Student: The target is bacterial ribosome-binding factor A: MHGRRIDRIEEQLRIELSEVIEREIQDPRIGLVTVTRVKVSPDLRHARVFVTVLGGEDQRKKTIEGLRSAASYIRRCVSQRLQHLKRMPELTFGYDESVEKGIRIEELLDQIKSNDDS

The starting minibinder is: DIERIFREHRAAYGESREAAMAFLLRNARNRDARRAHRRALMELSRRGLSVTDDNVIDYMLVAFGEMYEESQQ

The two are predicted to dock like this:
């Protein structure tokens, strides 16, 4: 149960983070970015948000800087969308290096039956 | 609009991947470009292909075409 609840929260966060970044953030440092996965700590206090960014290292750095600069605002926007969460975790943003090294697709969306991949 | 993004990306793609990259970066906040980026990533993963800028650019062209056809229905 606890693992499934965390998986559901991670999926919900991924969806809402994607919407907030698309709709609410106008920082020109943020390039073409996609949230690929979210990992929430067991105590639900921290969420690591992994992204991919089109472009070279400069685009990656600028995008991460923009996301980190807006992290409190993004957290607030997502909290308003997920009002059923008792705690909204603090957000940290990082580049998803695992996407470059191998196949990693919607591991928590439609791939629950392949749950032993990690 | 999806038609504009598709036509312009295809034109830039025909010139070079560098031109296509520049186009995509100028349109990075466009919803259709962002949706096409997600589709391209899913397709690369489905095919077992590496997430490289070149592969993303190639599969974003495919995604834009699919999205345009869907918009005509």
């Amino acid at each position: 149960m606890h693992g499934r609840r965390i998986d559901r929260i991670e999926e919900q966060l991924r969806i809402e983070l994607s919407e907030v970044i698309e709709r609410e953030i106008q920082d020109p440092r943020i390039g073409l970015v996609t949230v690929t996965r979210v990992k929430v700590s067991p105590d639900l206090r921290h969420a690591r948000v992994f992204v991919t960014v089109l472009g070279g290292e400069d685009q990656r750095k600028k995008t991460i800087e923009g996301l980190r600069s807006a992290a409190s605002y993004i957290r607030r926007c997502v909290s308003q969308r997920l009002q059923h969460l008792k705690r909204m975790p603090e957000l940290t943003f990082g580049y998803d290096e695992s996407v470059e090294k191998g196949i990693r697709i919607e591991e928590l969306l439609d791939q629950i039956k392949s749950n032993d991949d990690s | 609009d999806i038609e504009r993004i598709f036509r312009e990306h295809r034109a830039a793609y025909g010139e070079s991947r560098e031109a296509a990259m520049a186009f995509l970066l100028r349109n990075a906040r466009n919803r259709d470009a962002r949706r096409a980026h997600r589709r391209a990533l899913m397709e690369l993963s489905r095919r077992g292909l590496s997430v490289t800028d070149d592969n993303v650019i190639d599969y974003m062209l495919v995604a834009f075409g699919e999205m345009y056809e869907e918009s005509q229905q």

Where do they meet?

Tutor: Binder helices 2 and 4 cover target Leu32, Leu54 and Gly55, while helix 3 runs past target Glu22 and the strand carrying Thr34. All structures and binding effects here are computed, not measured.

Student: What is the net effect of changing binder Arg31 to His, Arg38 to Thr and Asp53 to His?

Tutor: A predicted loss. Originally, the arginines touch target Arg23 and Thr34, and Asp53 hydrogen-bonds to the target's Gly55 backbone. The variant cannot be placed reliably, and no single substitution can be blamed.

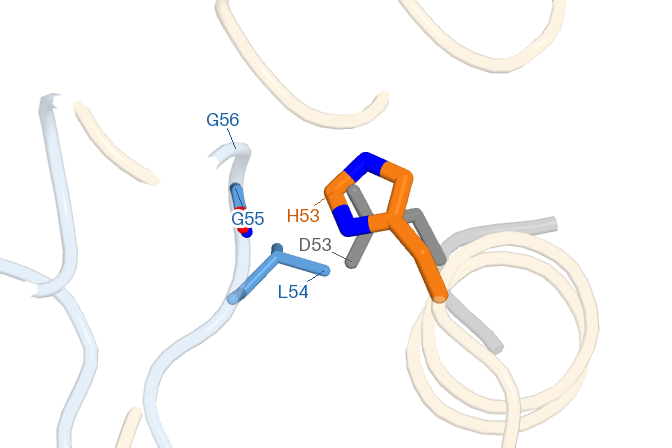
Asp53 to His overlaid on the earlier pose near target Leu54 and Gly55, with the old side chain gray, the new orange and target residues blue. These views use one predicted model apiece and draw its polar contacts as dashes; a bond that most other predictions lack is treated as absent in the text.

Student: Would Leu25 to Ile, Arg29 to Leu and Ser45 to Tyr strengthen binding?

Tutor: No, it is expected to weaken. Beforehand, Leu25 meets target Gln59, Ser45 meets target Ile105, and Arg29 grazes the target's Gln26 to Ile30 loop. The replacements' contacts are uncertain.

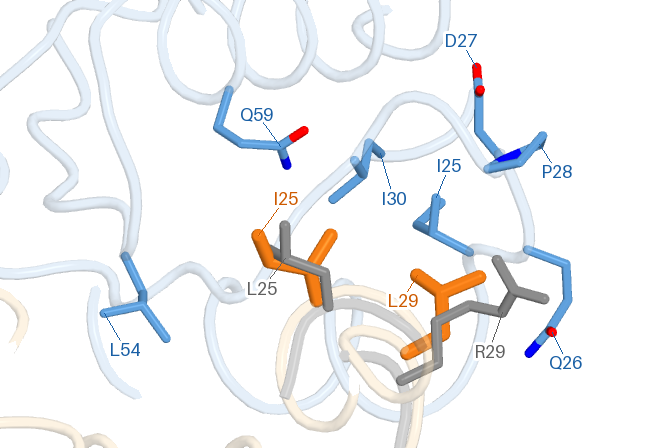
Arg29 to Leu and Leu25 to Ile, with target Gln26, Ile30 and Gln59.

Student: And Arg29 to Gln alone?

Tutor: It greatly improves predicted binding, making this the current lead. Where arginine only brushes the loop, glutamine rests against target Gln26 and hydrogen-bonds to the backbone of Asp27 and Ile30. Its shorter, neutral side chain probably suits those backbone groups. Binder Arg34 also gains a hydrogen bond to the target's Ile25 backbone.

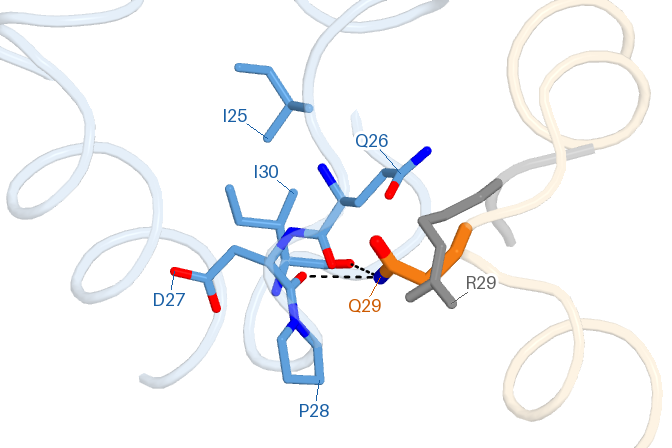
Arg29 to Gln beside target Gln26, Asp27 and Ile30.

Student: What is the net result of Leu24 to Ile, Arg31 to Asn and Val56 to Ile?

Tutor: A large predicted loss. In the current lead, Leu24 and Val56 both touch target Leu54, and Arg31 lies against target Glu22 and Arg23. Reshaping the hydrophobic contact may hurt, but there is no dependable structure to confirm it.

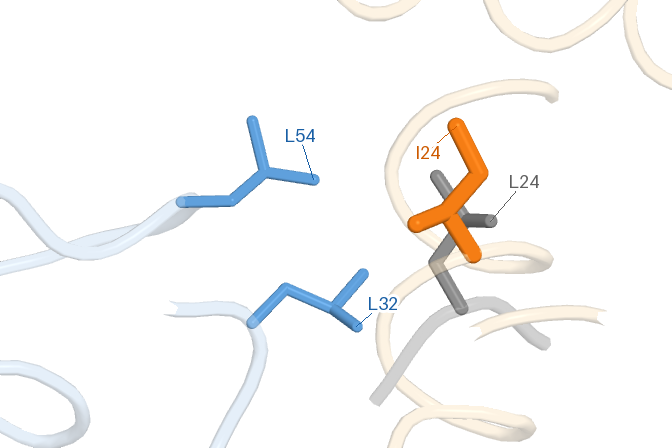
Leu24 to Ile with target Leu32 and Leu54.

Student: Would the binder hold more tightly with Met21 to Leu?

Tutor: No, modelled binding weakens sharply, and the docking becomes uncertain. Met21 lies against target Leu54, where its flexible, unbranched chain may fit better than branched leucine.

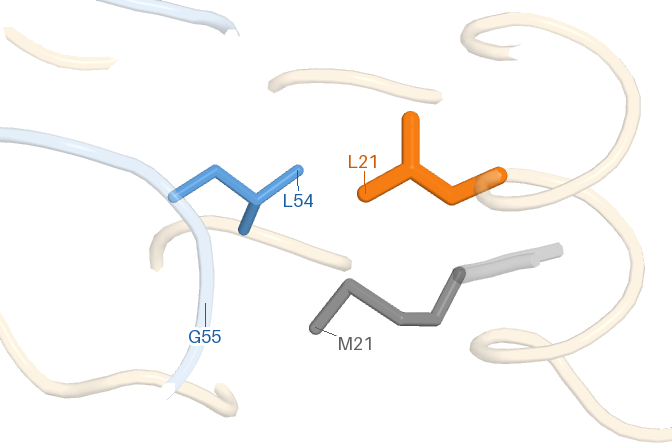
Met21 to Leu, overlaid on the earlier pose near target Leu54 and Gly55.

Student: Briefly, Leu25 to Tyr?

Tutor: It impairs predicted binding. Tyrosine keeps leucine's contact with target Gln59 and adds Gly55, so the contacts don't explain the loss.

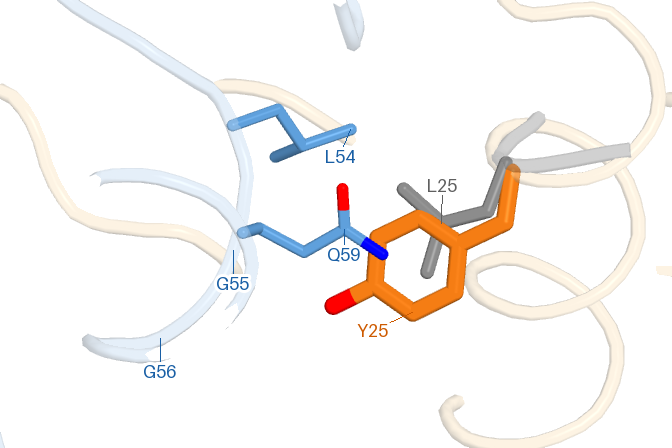
Leu25 to Tyr beside target Gly55 and Gln59.

Student: What does Ser45 to Ile do on balance?

Tutor: It brings a predicted gain and joins the current lead. Serine, by now touching target Leu109, gives way to an isoleucine that just brushes target Val99. That explains little, though binder Arg34 also gains a hydrogen bond to the target's Glu22 backbone, so the benefit may be indirect.

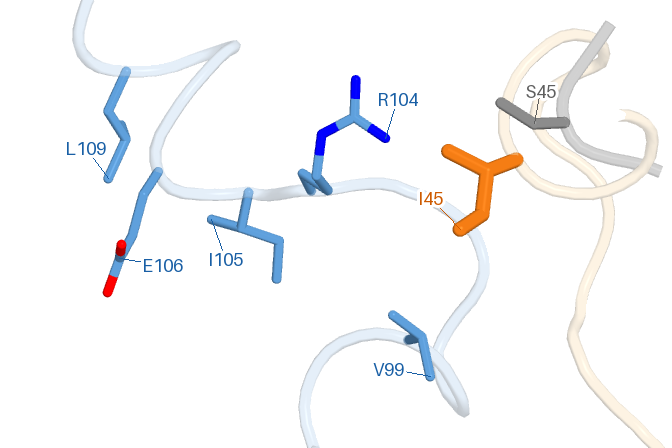
Ser45 to Ile with target Val99, Ile105 and Leu109.

Student: Would Met21 to Phe make binding stronger?

Tutor: No, it is predicted to be much weaker, with no clear bound arrangement. Methionine fits against target Leu54 and Gly55. Since both leucine and phenylalanine do badly, hydrophobicity alone seems insufficient.

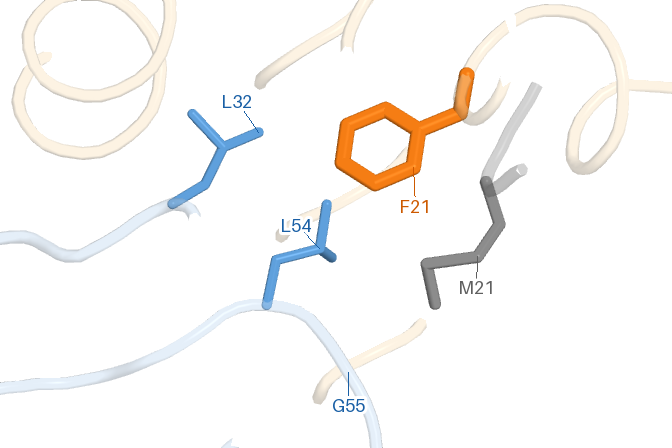
Met21 to Phe, overlaid on the earlier pose near target Leu32, Leu54 and Gly55.

Student: How about His37 to Phe?

Tutor: It severely impairs computed binding. His37 nestles against target Leu32, Val33 and Thr34, hydrogen-bonding to the threonine. The variant's placement is unresolved, but phenylalanine's ring cannot make that bond, a plausible cause.

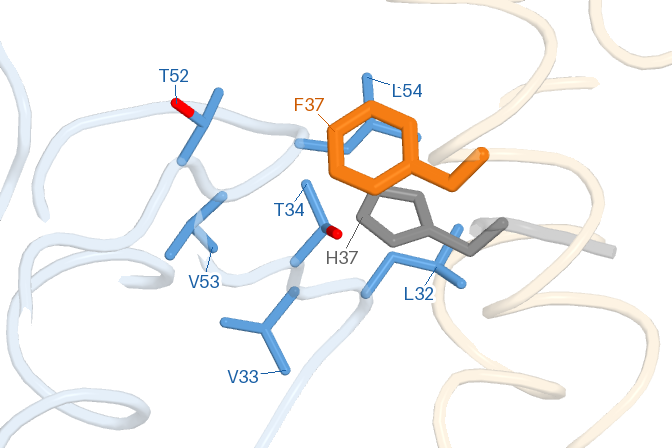
His37 to Phe beside target Leu32, Val33 and Thr34.

Student: What is the combined effect of Arg38 to His, Val51 to Leu and Ile57 to Val?

Tutor: A large predicted loss. Positions 38 and 51 still touch target Thr34 and Val99, but 38 loses target Ser18, and 57 its faint contact with target Leu54. Binder Arg34's bond to the target's Glu22 backbone also goes, as does binder Leu41's contact with target Thr52. These losses may add up.

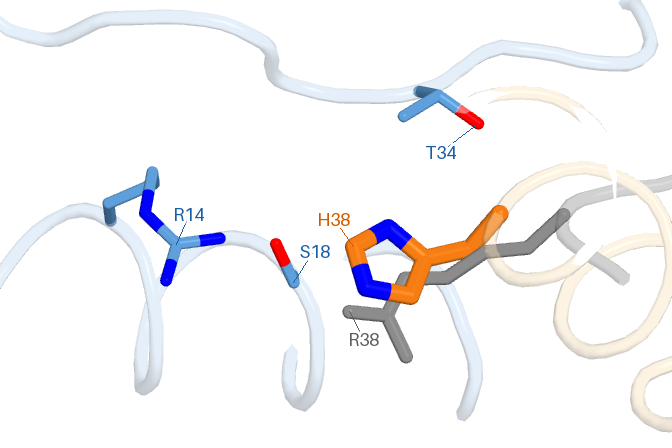
Arg38 to His with target Arg14, Ser18 and Thr34.

Student: Would binding strengthen with Ile45 to Lys, Val51 to Leu and Asp53 to His?

Tutor: No, it is expected to fall steeply, and no trustworthy complex emerges. The substitutions alter two hydrophobic residues near target Val99 and the hydrogen-bond partner of target Gly55. Any of them could matter.

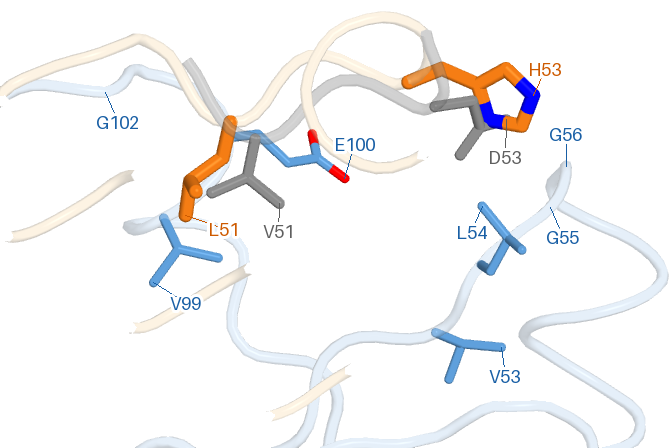
Asp53 to His and Val51 to Leu, overlaid on the earlier pose near target Gly55 and Val99.

Student: In short, Met21 to Leu, Leu25 to Gln and Gln29 to Arg?

Tutor: They impair predicted binding. Leu21 keeps target Leu54 but loses Gly55, and Gln25 only skims target Gln59. Arg29 touches target Gln26 and Pro28 without glutamine's hydrogen bonds to the backbone, consistent with those bonds mattering.

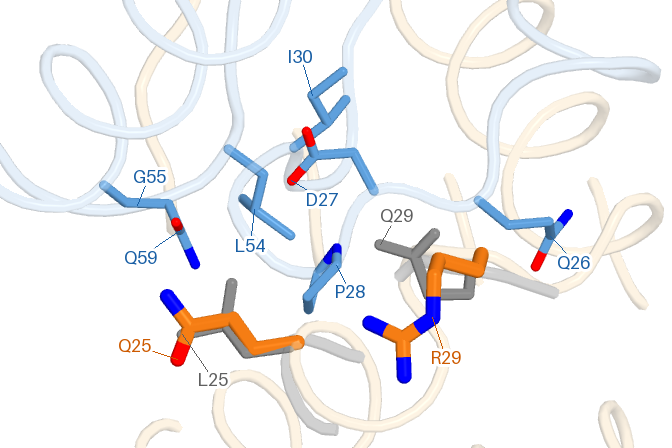
Gln29 to Arg and Leu25 to Gln, with target Gln26, Pro28 and Gln59.

Student: What is the net effect of Leu25 to Val, Arg35 to Leu and Leu41 to Ala?

Tutor: A predicted gain, and all three enter the current lead. Val25 retains target Gln59. Leu35 gives up a salt bridge with target Glu22 but removes a positive charge near target Arg23. Ala41 keeps target Thr34 and loses Thr52, while binder His37, Met42 and Ile45 gain contacts with target Thr52, Thr34 and Thr36, respectively. Perhaps alanine lets the helix settle closer, but no variant isolates it.

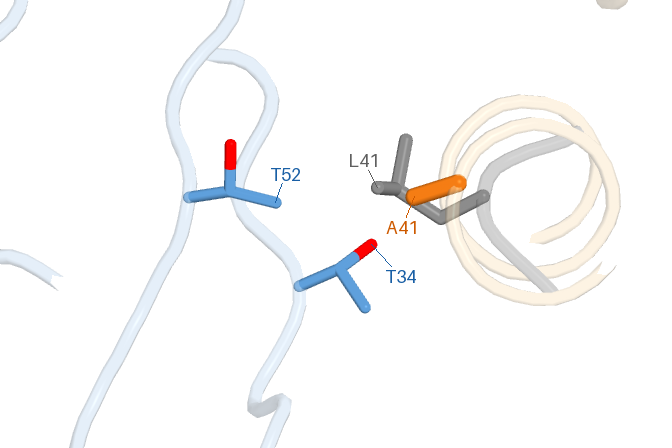
Leu41 to Ala beside target Thr34 and Thr52.

Student: Would Val25 to Tyr, Ile45 to Leu and Gly48 to Gln tighten binding?

Tutor: No, modelled binding is far weaker. In the current lead, Val25 meets target Gln59, Ile45 meets target Thr36 and Val99, and Gly48 grazes target Ile103. The new geometry is uncertain, though tyrosine at 25 is also unfavorable on its own in an earlier variant.

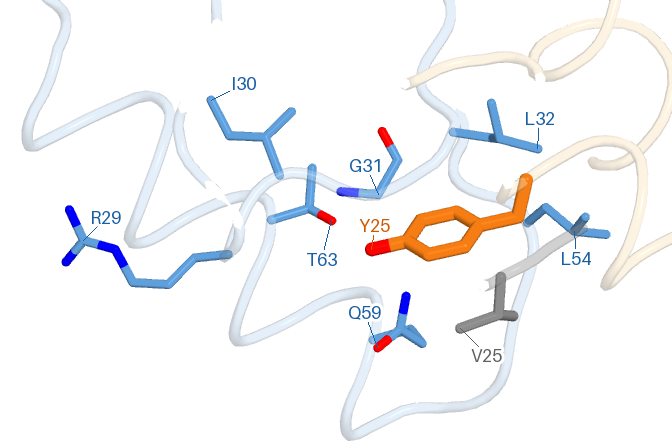
Val25 to Tyr, overlaid on the earlier pose near target Leu32, Leu54 and Gln59.

Student: And Gln29 to Phe?

Tutor: It badly impairs predicted binding, leaving the binder without a settled position. The ring cannot replace glutamine's hydrogen bonds to the backbone of target Asp27 and Ile30, which likely explains it.

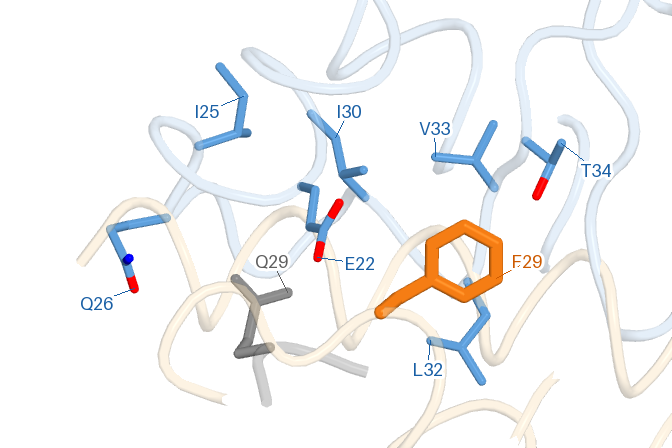
Gln29 to Phe, overlaid on the earlier pose near target Gln26 and Ile30.

Student: What does Ala28 to Gln do overall?

Tutor: Predicted binding stays about the same, so alanine remains. Glutamine keeps the contacts with target Gly31 and Leu32 and adds hydrogen bonds to target Gln59 and the Pro28 backbone. Binder Met21 loses target Gly55, however, which together with the cost of shedding water from the amide may offset them.

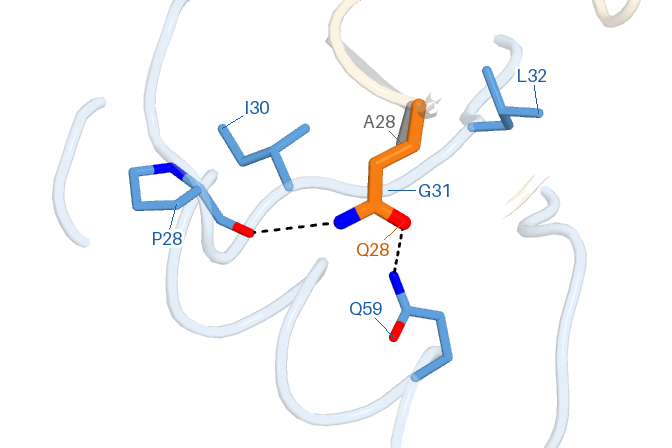
Ala28 to Gln with target Pro28, Gly31, Leu32 and Gln59.

Student: Would binding get stronger with Arg38 to Pro?

Tutor: No, it is expected to weaken greatly. Arg38 now forms salt bridges with target Glu19 and Glu22, and its backbone hydrogen-bonds to target Thr34. Proline's contacts are unclear, but it removes the charge and probably distorts helix 3.

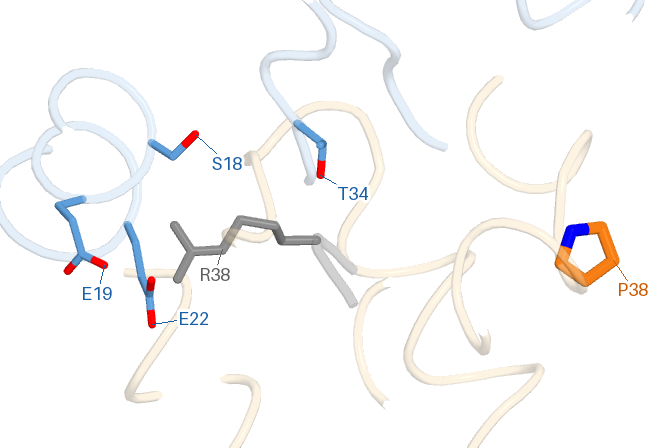
Arg38 to Pro, overlaid on the earlier pose near target Glu19, Glu22 and Thr34.

Student: Briefly, Val51 to Trp?

Tutor: It strongly impairs computed binding. Both residues touch target Thr52 and Val99, and tryptophan adds Glu100, but the backbone-to-backbone hydrogen bond with Val99 disappears. Binder His37 and Met42 also lose target Thr52 and Thr34, suggesting that the bulky ring shifts the interface.

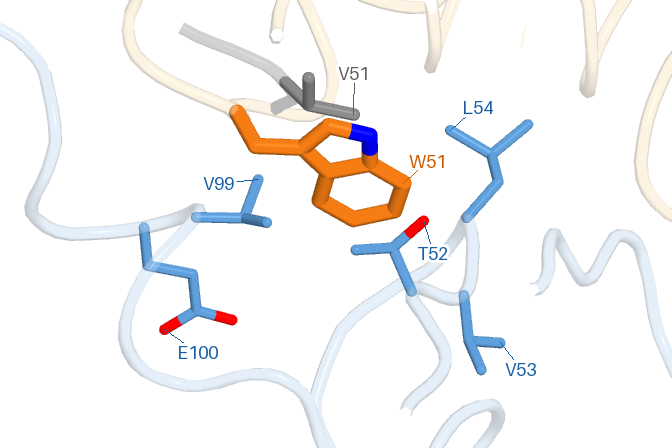
Val51 to Trp beside target Thr52, Val99 and Glu100.

Student: Which design ranks best overall?

Tutor: The one carrying Leu25 to Val, Arg29 to Gln, Arg35 to Leu, Leu41 to Ala and Ser45 to Ile. It is predicted to bind far better than the start, with a confidently modelled interface.

Its sequence is: DIERIFREHRAAYGESREAAMAFLVRNAQNRDARLAHRRAAMELIRRGLSVTDDNVIDYMLVAFGEMYEESQQ

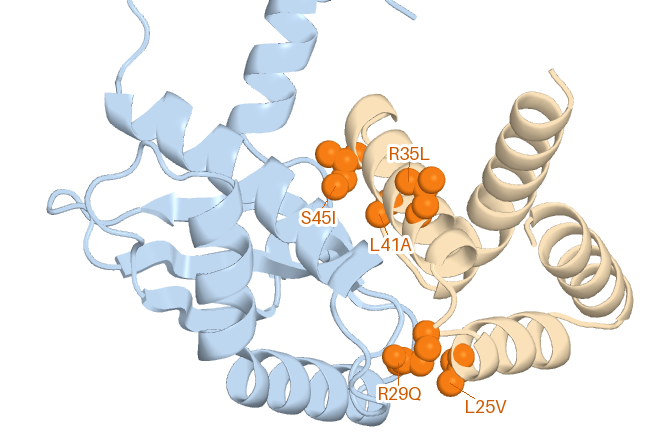
The final complex, with the target pale blue, the binder pale orange and side chains that differ from the start as orange spheres.

Student: So what does this target want from a binder?

Tutor: The predictions favor hydrogen bonds to its backbone, most clearly from binder Gln29 to target Asp27 and Ile30. Binder Arg34, Asp53 and the Val51 backbone make others. They also favor a hydrogen-bonding His37 at target Thr34, flexible Met21 on target Leu54, and compact Val51 and hydrophobic Ile45 near target Val99. The best design has positive Arg38 facing target Glu19 and Glu22, while its Val25, Leu35 and Ala41 are supported only as a group.

They argue against leucine or phenylalanine at binder position 21, aromatic bulk at 25, 29 or 51, phenylalanine at 37 and proline at 38.